A lysine on a β-strand, between a proline-rich loop and an arginine, marks this site on a cupin domain-containing protein from Alphaproteobacteria.

Target: MTRSRTMKRVTVAATILTLVFIGAASAQPVPSPVQPAPVKRTMLGKVEVPGANYDVITALVEIAPGFKAGRHNHPGTVQAQVLEGEFWYVLDGQPEKVAKAGEWLEIRDAAVHNEGAQGSGPAKLIAIYTVERGKPLVNPIK

Starting 69-residue minibinder: MIRVEFPDDVRDPELKAAVRRALEELLSDGADYSFRLTVGDKTYWIGAELIDRDGDDYTYRASIVEVDQ

Predicted complex (target, then binder):
Amino acid sequence: MTRSRTMKRVTVAATILTLVFIGAASAQPVPSPVQPAPVKRTMLGKVEVPGANYDVITALVEIAPGFKAGRHNHPGTVQAQVLEGEFWYVLDGQPEKVAKAGEWLEIRDAAVHNEGAQGSGPAKLIAIYTVERGKPLVNPIK
Amino acid sequence: MIRVEFPDDVRDPELKAAVRRALEELLSDGADYSFRLTVGDKTYWIGAELIDRDGDDYTYRASIVEVDQ
């Protein structure tokens, strides 16, 4: 009983030629804005301050590389710890600061500031906002 | 799927459409977003706050400020 090796090669050749052209047609470019990717805030918790018209809002904040928020403030204070990457921020009238993973920062009530992520990767923070109830969390300032 | 409440003084339909498209591209789960858009020769700071979610239907409140860059 002789093993024939001739049968293997006929079937494989026809299949290979067809698959090469299918792969090039499946990629669709993802539409993107010209601007950097956004800041994403995932709400982790919100509790009322007893006896005051303030809420404590805790969020995971993810900041795309190269994002620049623009000048803004909050109707209250911000406390944050950087979990990943490099977070730059600049308060009006002060030099720019950079906080890295593990570092803490605070922004006083209503202070006008700008912020973003630097380096090659995103910045991630746990941010704690103690803010007036019912007001927008972020107030853009010209 | 995505509804956006715009400020009363934002009337430009091209800007509104651009904000809606950006949110459709960015939405991966129920979160708030901030970003910049350039529409024509103008650049805008956009804040989008998630104010309601019903299954896969999301309602955002937008804040929009024209910026110099």

All structures and effects on binding are a prediction model's presumably reasonable guesses, not measurements. Each design modifies the running best, initially the starting minibinder.

Problem: Relative to the running best, is L27A+W45F a tighter or looser binder?

Solution: Predicted tighter, so both mutations stay. On binder strand 3, F45 gives up tryptophan's hydrogen bond to the target's A69 backbone but adds target F67 to its nonpolar partners V138 and P140. Loop position 27 makes no lasting contact, though its contribution cannot be separated.

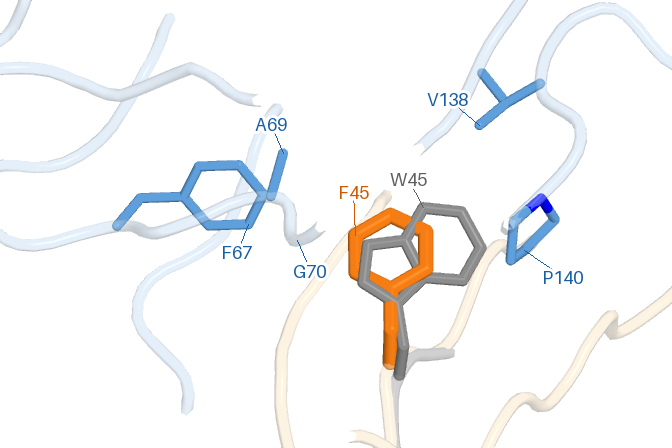
W45F (old side chain gray, new orange) with target F67, V138 and P140 (blue). In every panel, a dashed line is a polar contact in that particular model; a bond that most other predictions lack is treated as absent in the text.

Problem: If we swap in A22T+F45W, does the binder hold on differently?

Solution: Yes, its predicted hold is far weaker. The binder docks differently, with W45 leaving target F67, V138 and P140 and only grazing M43. Helix residue T22 makes no stable contact.

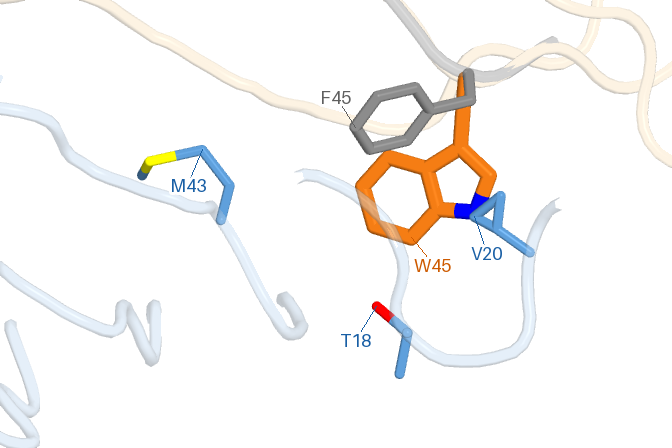
F45W near target M43, with the old binder overlaid on the new pose.

Problem: Were the binder to carry Y33R+F45D, how would it fare?

Solution: Likely far worse, with no reliable pose. Plausibly, R33 repels target K40, which tyrosine rested against, while charged D45 suits the nonpolar patch poorly.

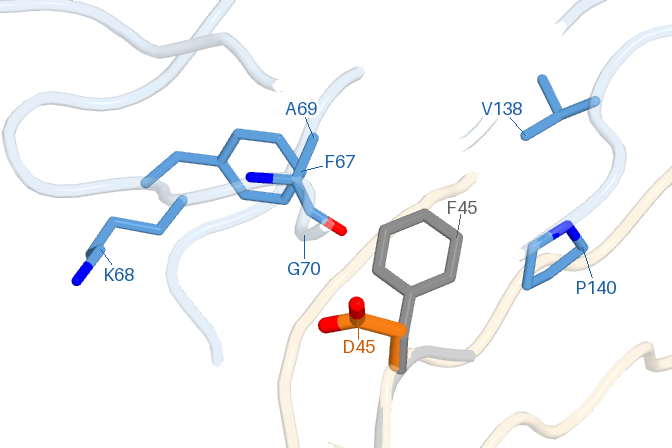
F45D overlaid on the earlier pose, near target F67, V138 and P140.

Problem: Does D29A+F35Y+F45W improve binding?

Solution: No, predicted binding worsens. Loop residue 29 loses its salt bridge to target K40, and Y35 keeps target P38 but not P36. The larger W45 reaches target A69 through H72 in a shifted pose, apparently without compensating.

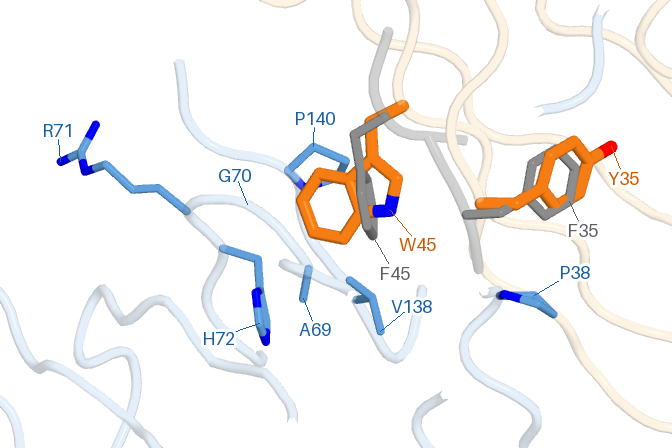
F45W+F35Y with target P38, H72, V138 and P140.

Problem: Is Y33D+R36E+Q69S tighter or looser?

Solution: Predicted far looser, with no dependable placement. Binder Y33 and R36, on strand 2, lay against target K40 and K68, while Q69 only brushed K68. Opposite charges apparently cannot replace that packing along the lysines.

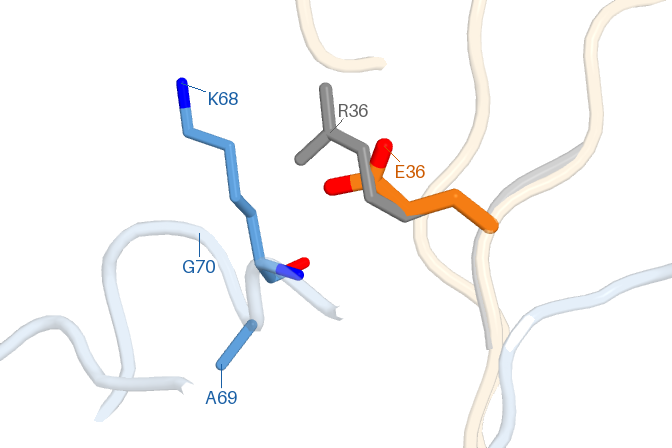
R36E overlaid on the earlier pose, near target K68, A69 and G70.

Problem: Does swapping in S34E+R36Y change the binder's hold?

Solution: Yes, the modelled hold weakens. E34 turns a hydrogen bond with target R41 into a salt bridge, and Y36 meets target F67 and the K68 backbone. However, the pose moves and binder F45 leaves target V138 and P140, probably the greater cost.

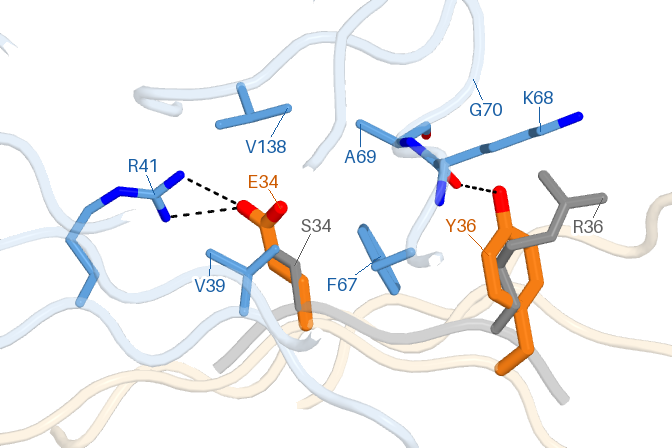
S34E+R36Y with target R41, F67 and K68.

Problem: How would a binder carrying D29Y+S34N+F45V fare?

Solution: Likely far worse. In a new pose, N34 pairs with the target backbone at R41 and M43 instead of V39. Y29 trades the salt bridge to target K40 for contacts around R41 and F67, and the smaller V45 disengages.

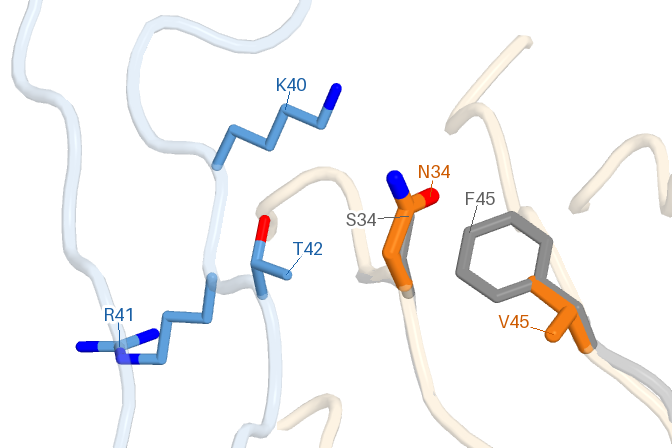
S34N+F45V near target K40, R41 and T42, with the old binder overlaid on the new pose.

Problem: Does E25R+S28D+S34E improve binding?

Solution: Yes, by prediction, and all three carry forward. D28 and E34 form new salt bridges with target K40 and R41, while R25 only skims the target's proline-rich loop. E34 also retains its backbone pairing and reaches target V138. Acids here plausibly complement the basic strand.

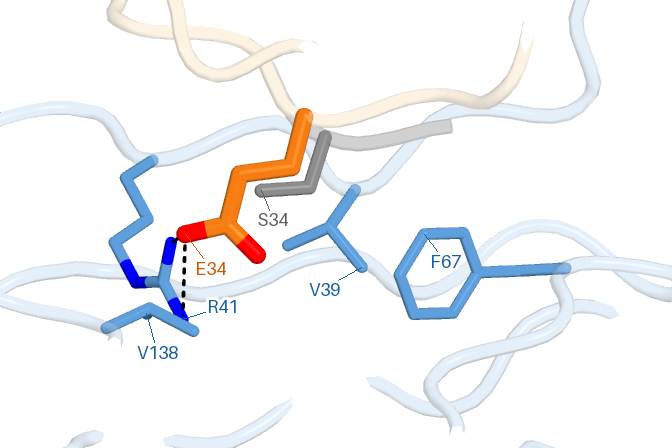
S34E with target V39, R41 and V138.

Problem: Is L26I+V65G tighter or looser than the running best?

Solution: Predicted tighter, and both stay. Helix residue 26 moves from target P36 and P38 to A37, while G65 nearly releases target P140. The benefit may come from the adjusted pose, where binder D32 gains a salt bridge to target R41.

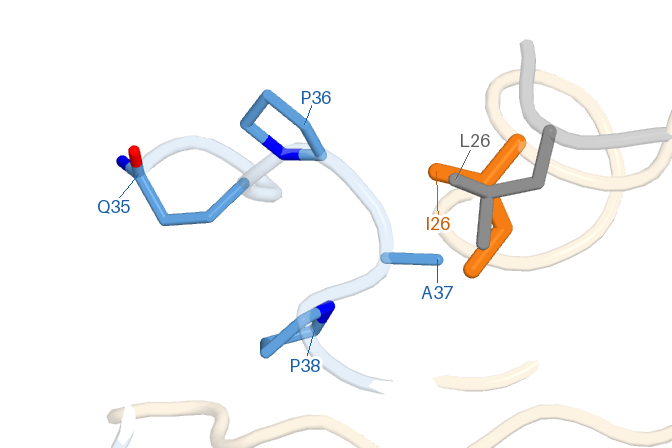
L26I with target P36, A37 and P38.

Problem: With R25A+A31L+F45M, does the binder hold on differently?

Solution: Yes, its computed hold is far weaker, with no trustworthy pose. R25 was peripheral, but leucine may crowd target K40 where A31 fitted, and flexible methionine may poorly replace the ring against target G70, H72 and V138.

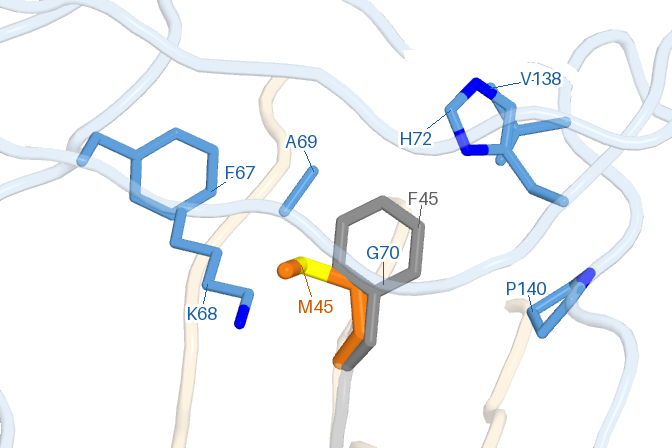
F45M overlaid on the earlier pose, near target H72, V138 and P140.

Problem: Were the binder to carry A18L+R36F+R61A, how would it fare?

Solution: Likely far worse. Binder R36 hydrogen-bonded to the target backbone at K68 and A69, and binder R61 did so at G134 while touching P136. Neither replacement side chain can donate such bonds, though F36 finds target F67. Position 18 stays outside the interface.

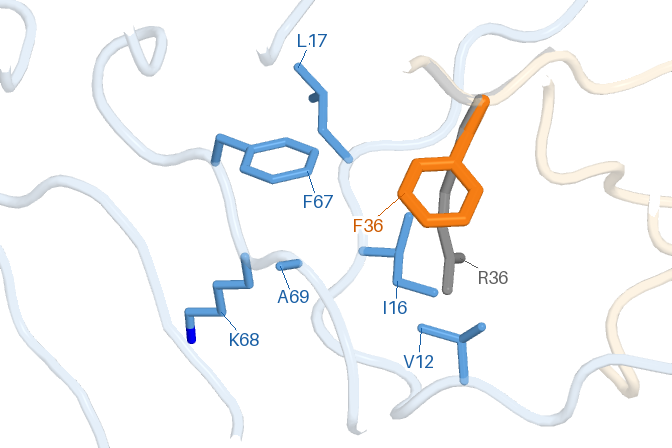
R36F near target F67, K68 and A69, with the old binder overlaid on the new pose.

Problem: Does A18L+L37M+R61M improve binding?

Solution: No, predicted binding is far worse. M61 abandons target G134 and P136, and binder D28 and D32 lose their salt bridges. Positions 18 and 37 make no lasting contact. R61 may matter, but A18L again accompanies its removal, so the cause is unresolved.

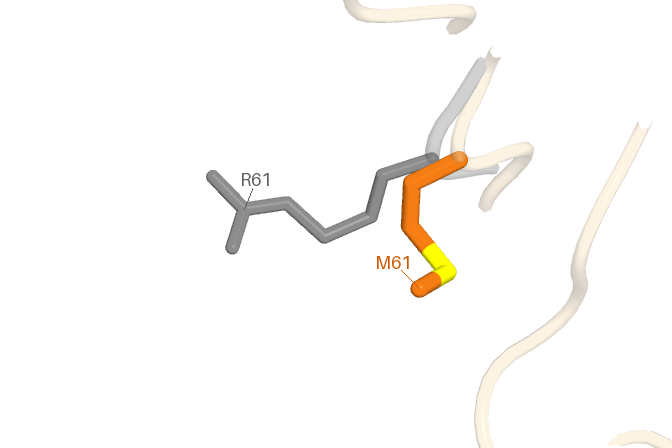
R61M, with the old binder overlaid on the new pose and no target residue close enough to draw.

Problem: Is D32S+F35Y+D68A tighter or looser?

Solution: Neither; predicted affinity roughly matches the running best, which stays. S32 loses the salt bridge to target R41 but keeps the backbone bond, suggesting that this charge is dispensable. Y35 still covers target P38, and binder D68 was marginal.

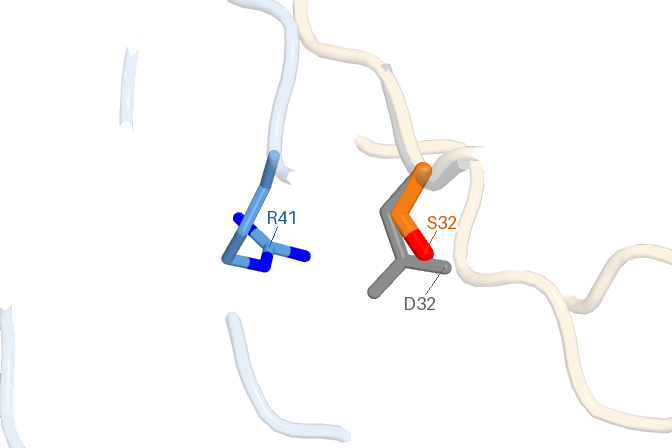
D32S with target R41.

Problem: If we swap in A22Y+G30P+G47A, does the hold change?

Solution: Yes, the modelled hold improves, and all three are kept. None of these positions had a lasting contact before. Now Y22 lies against target Q35 and hydrogen-bonds to the P36 backbone, while A47's methyl meets target V138. P30 may stiffen its loop. The gain comes despite binder D28 losing its salt bridge and binder R61 its hydrogen bond.

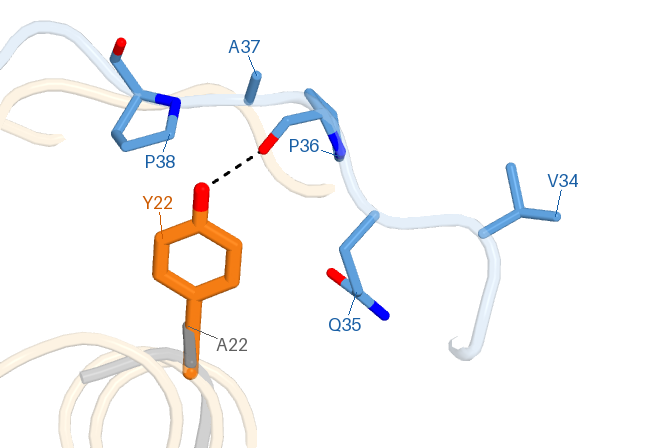
A22Y with target Q35 and P36.

Problem: How would the binder fare with Y33L+F45Q+S63Y?

Solution: Likely far worse. L33 loses target P38, and polar Q45 exchanges broad ring packing for a hydrogen bond to the target's A69 backbone. On strand 4, bulky Y63 reaches target P136 but forfeits serine's bond to the V138 backbone.

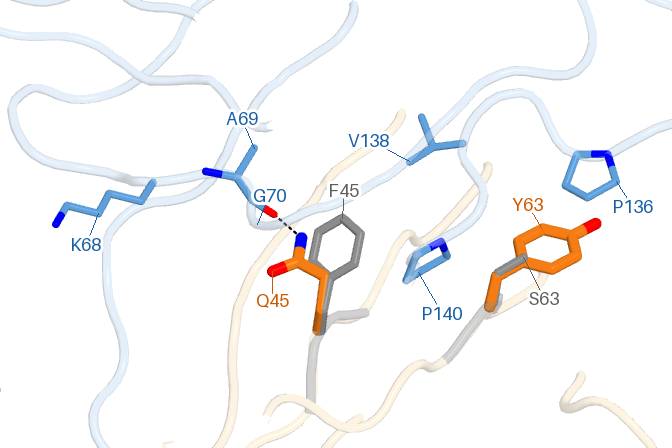
F45Q+S63Y near target A69, P136 and V138, with the old binder overlaid on the new pose.

Problem: Does D29T+A31Y+E34G improve binding?

Solution: No, computed binding is far worse. Removing the acids breaks salt bridges to target K40 and R41. Y31 adds target T42, but the binder shifts and its helix loses target Q35 and P36.

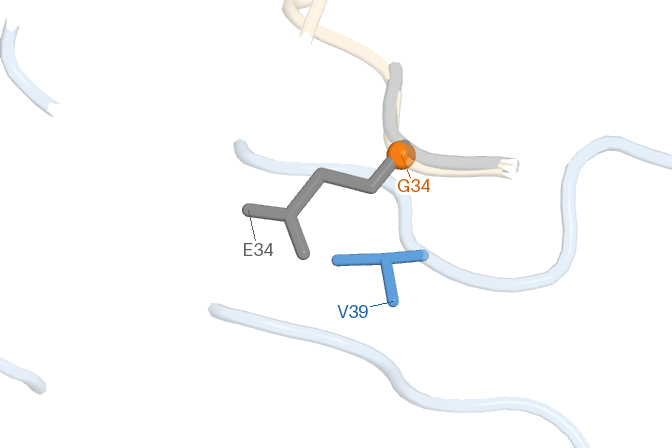
E34G near target V39, with the old binder overlaid on the new pose.

Problem: Is R25D+E34I+F45Y a tighter or looser binder?

Solution: Neither, by prediction, so the running best stands. Y45 preserves most ring contacts, while D25 loosens from target Q35. I34 keeps its backbone pairing and leans on target R41; this packing, with less repulsion from target E115, may offset the lost salt bridge.

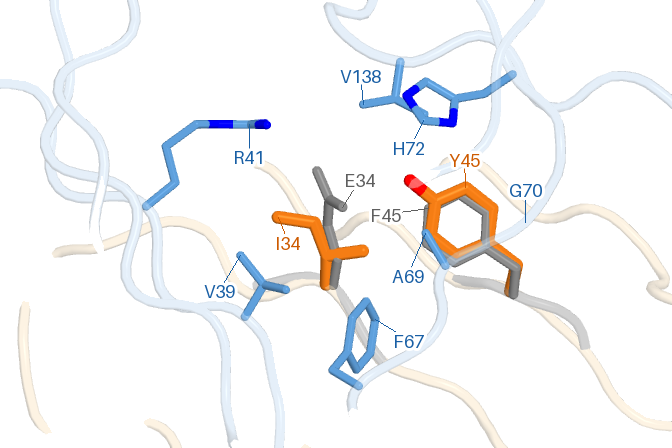
F45Y+E34I with target V39, R41, H72 and V138.

Problem: Does swapping in E34A+A47L+E66K alter the hold?

Solution: Yes, the predicted hold is far weaker. Short A34 no longer reaches target R41. L47 still touches target V138 but may crowd it, and K66 loses a glancing contact with target K142, perhaps through repulsion.

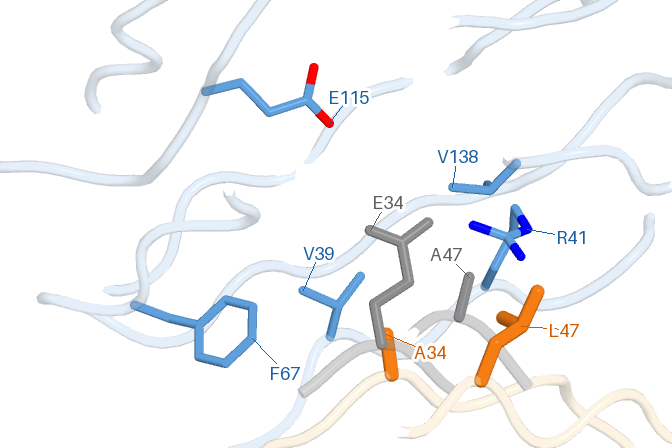
E34A+A47L with target V39, R41 and V138.

The overall best, predicted to bind far better than the start, carries A22Y+E25R+L26I+L27A+S28D+G30P+S34E+W45F+G47A+V65G.

Final sequence: MIRVEFPDDVRDPELKAAVRRYLERIADDPADYEFRLTVGDKTYFIAAELIDRDGDDYTYRASIGEVDQ

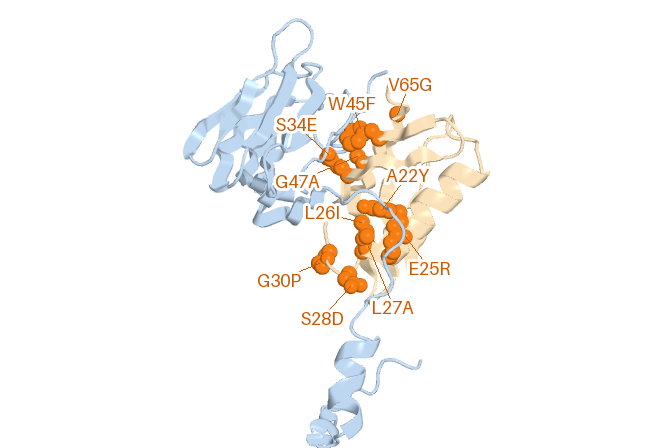
The final complex, with the target pale blue, the binder pale orange and side chains changed from the start as orange spheres.

Because mutations come in groups, individual preferences are inferences. The predictions favor binder positions 32 and 34 pairing with the target backbone at R41 and V39, and a side chain at 34 that reaches R41, such as glutamate or isoleucine. Around target K40, they favor an acid at binder position 29, a small residue at 31 and tyrosine at 33. Binder Y22, I26 and an aromatic residue at 35 cover the proline-rich loop.

Against target V138 and its surroundings, the predictions favor phenylalanine or tyrosine at binder position 45, alanine at 47 and serine at 63, flanked by arginines at 36 and 61. They disfavor tryptophan or nonaromatic residues at 45, bulk at 31, 47 or 63, and changes that move the paired strands out of register.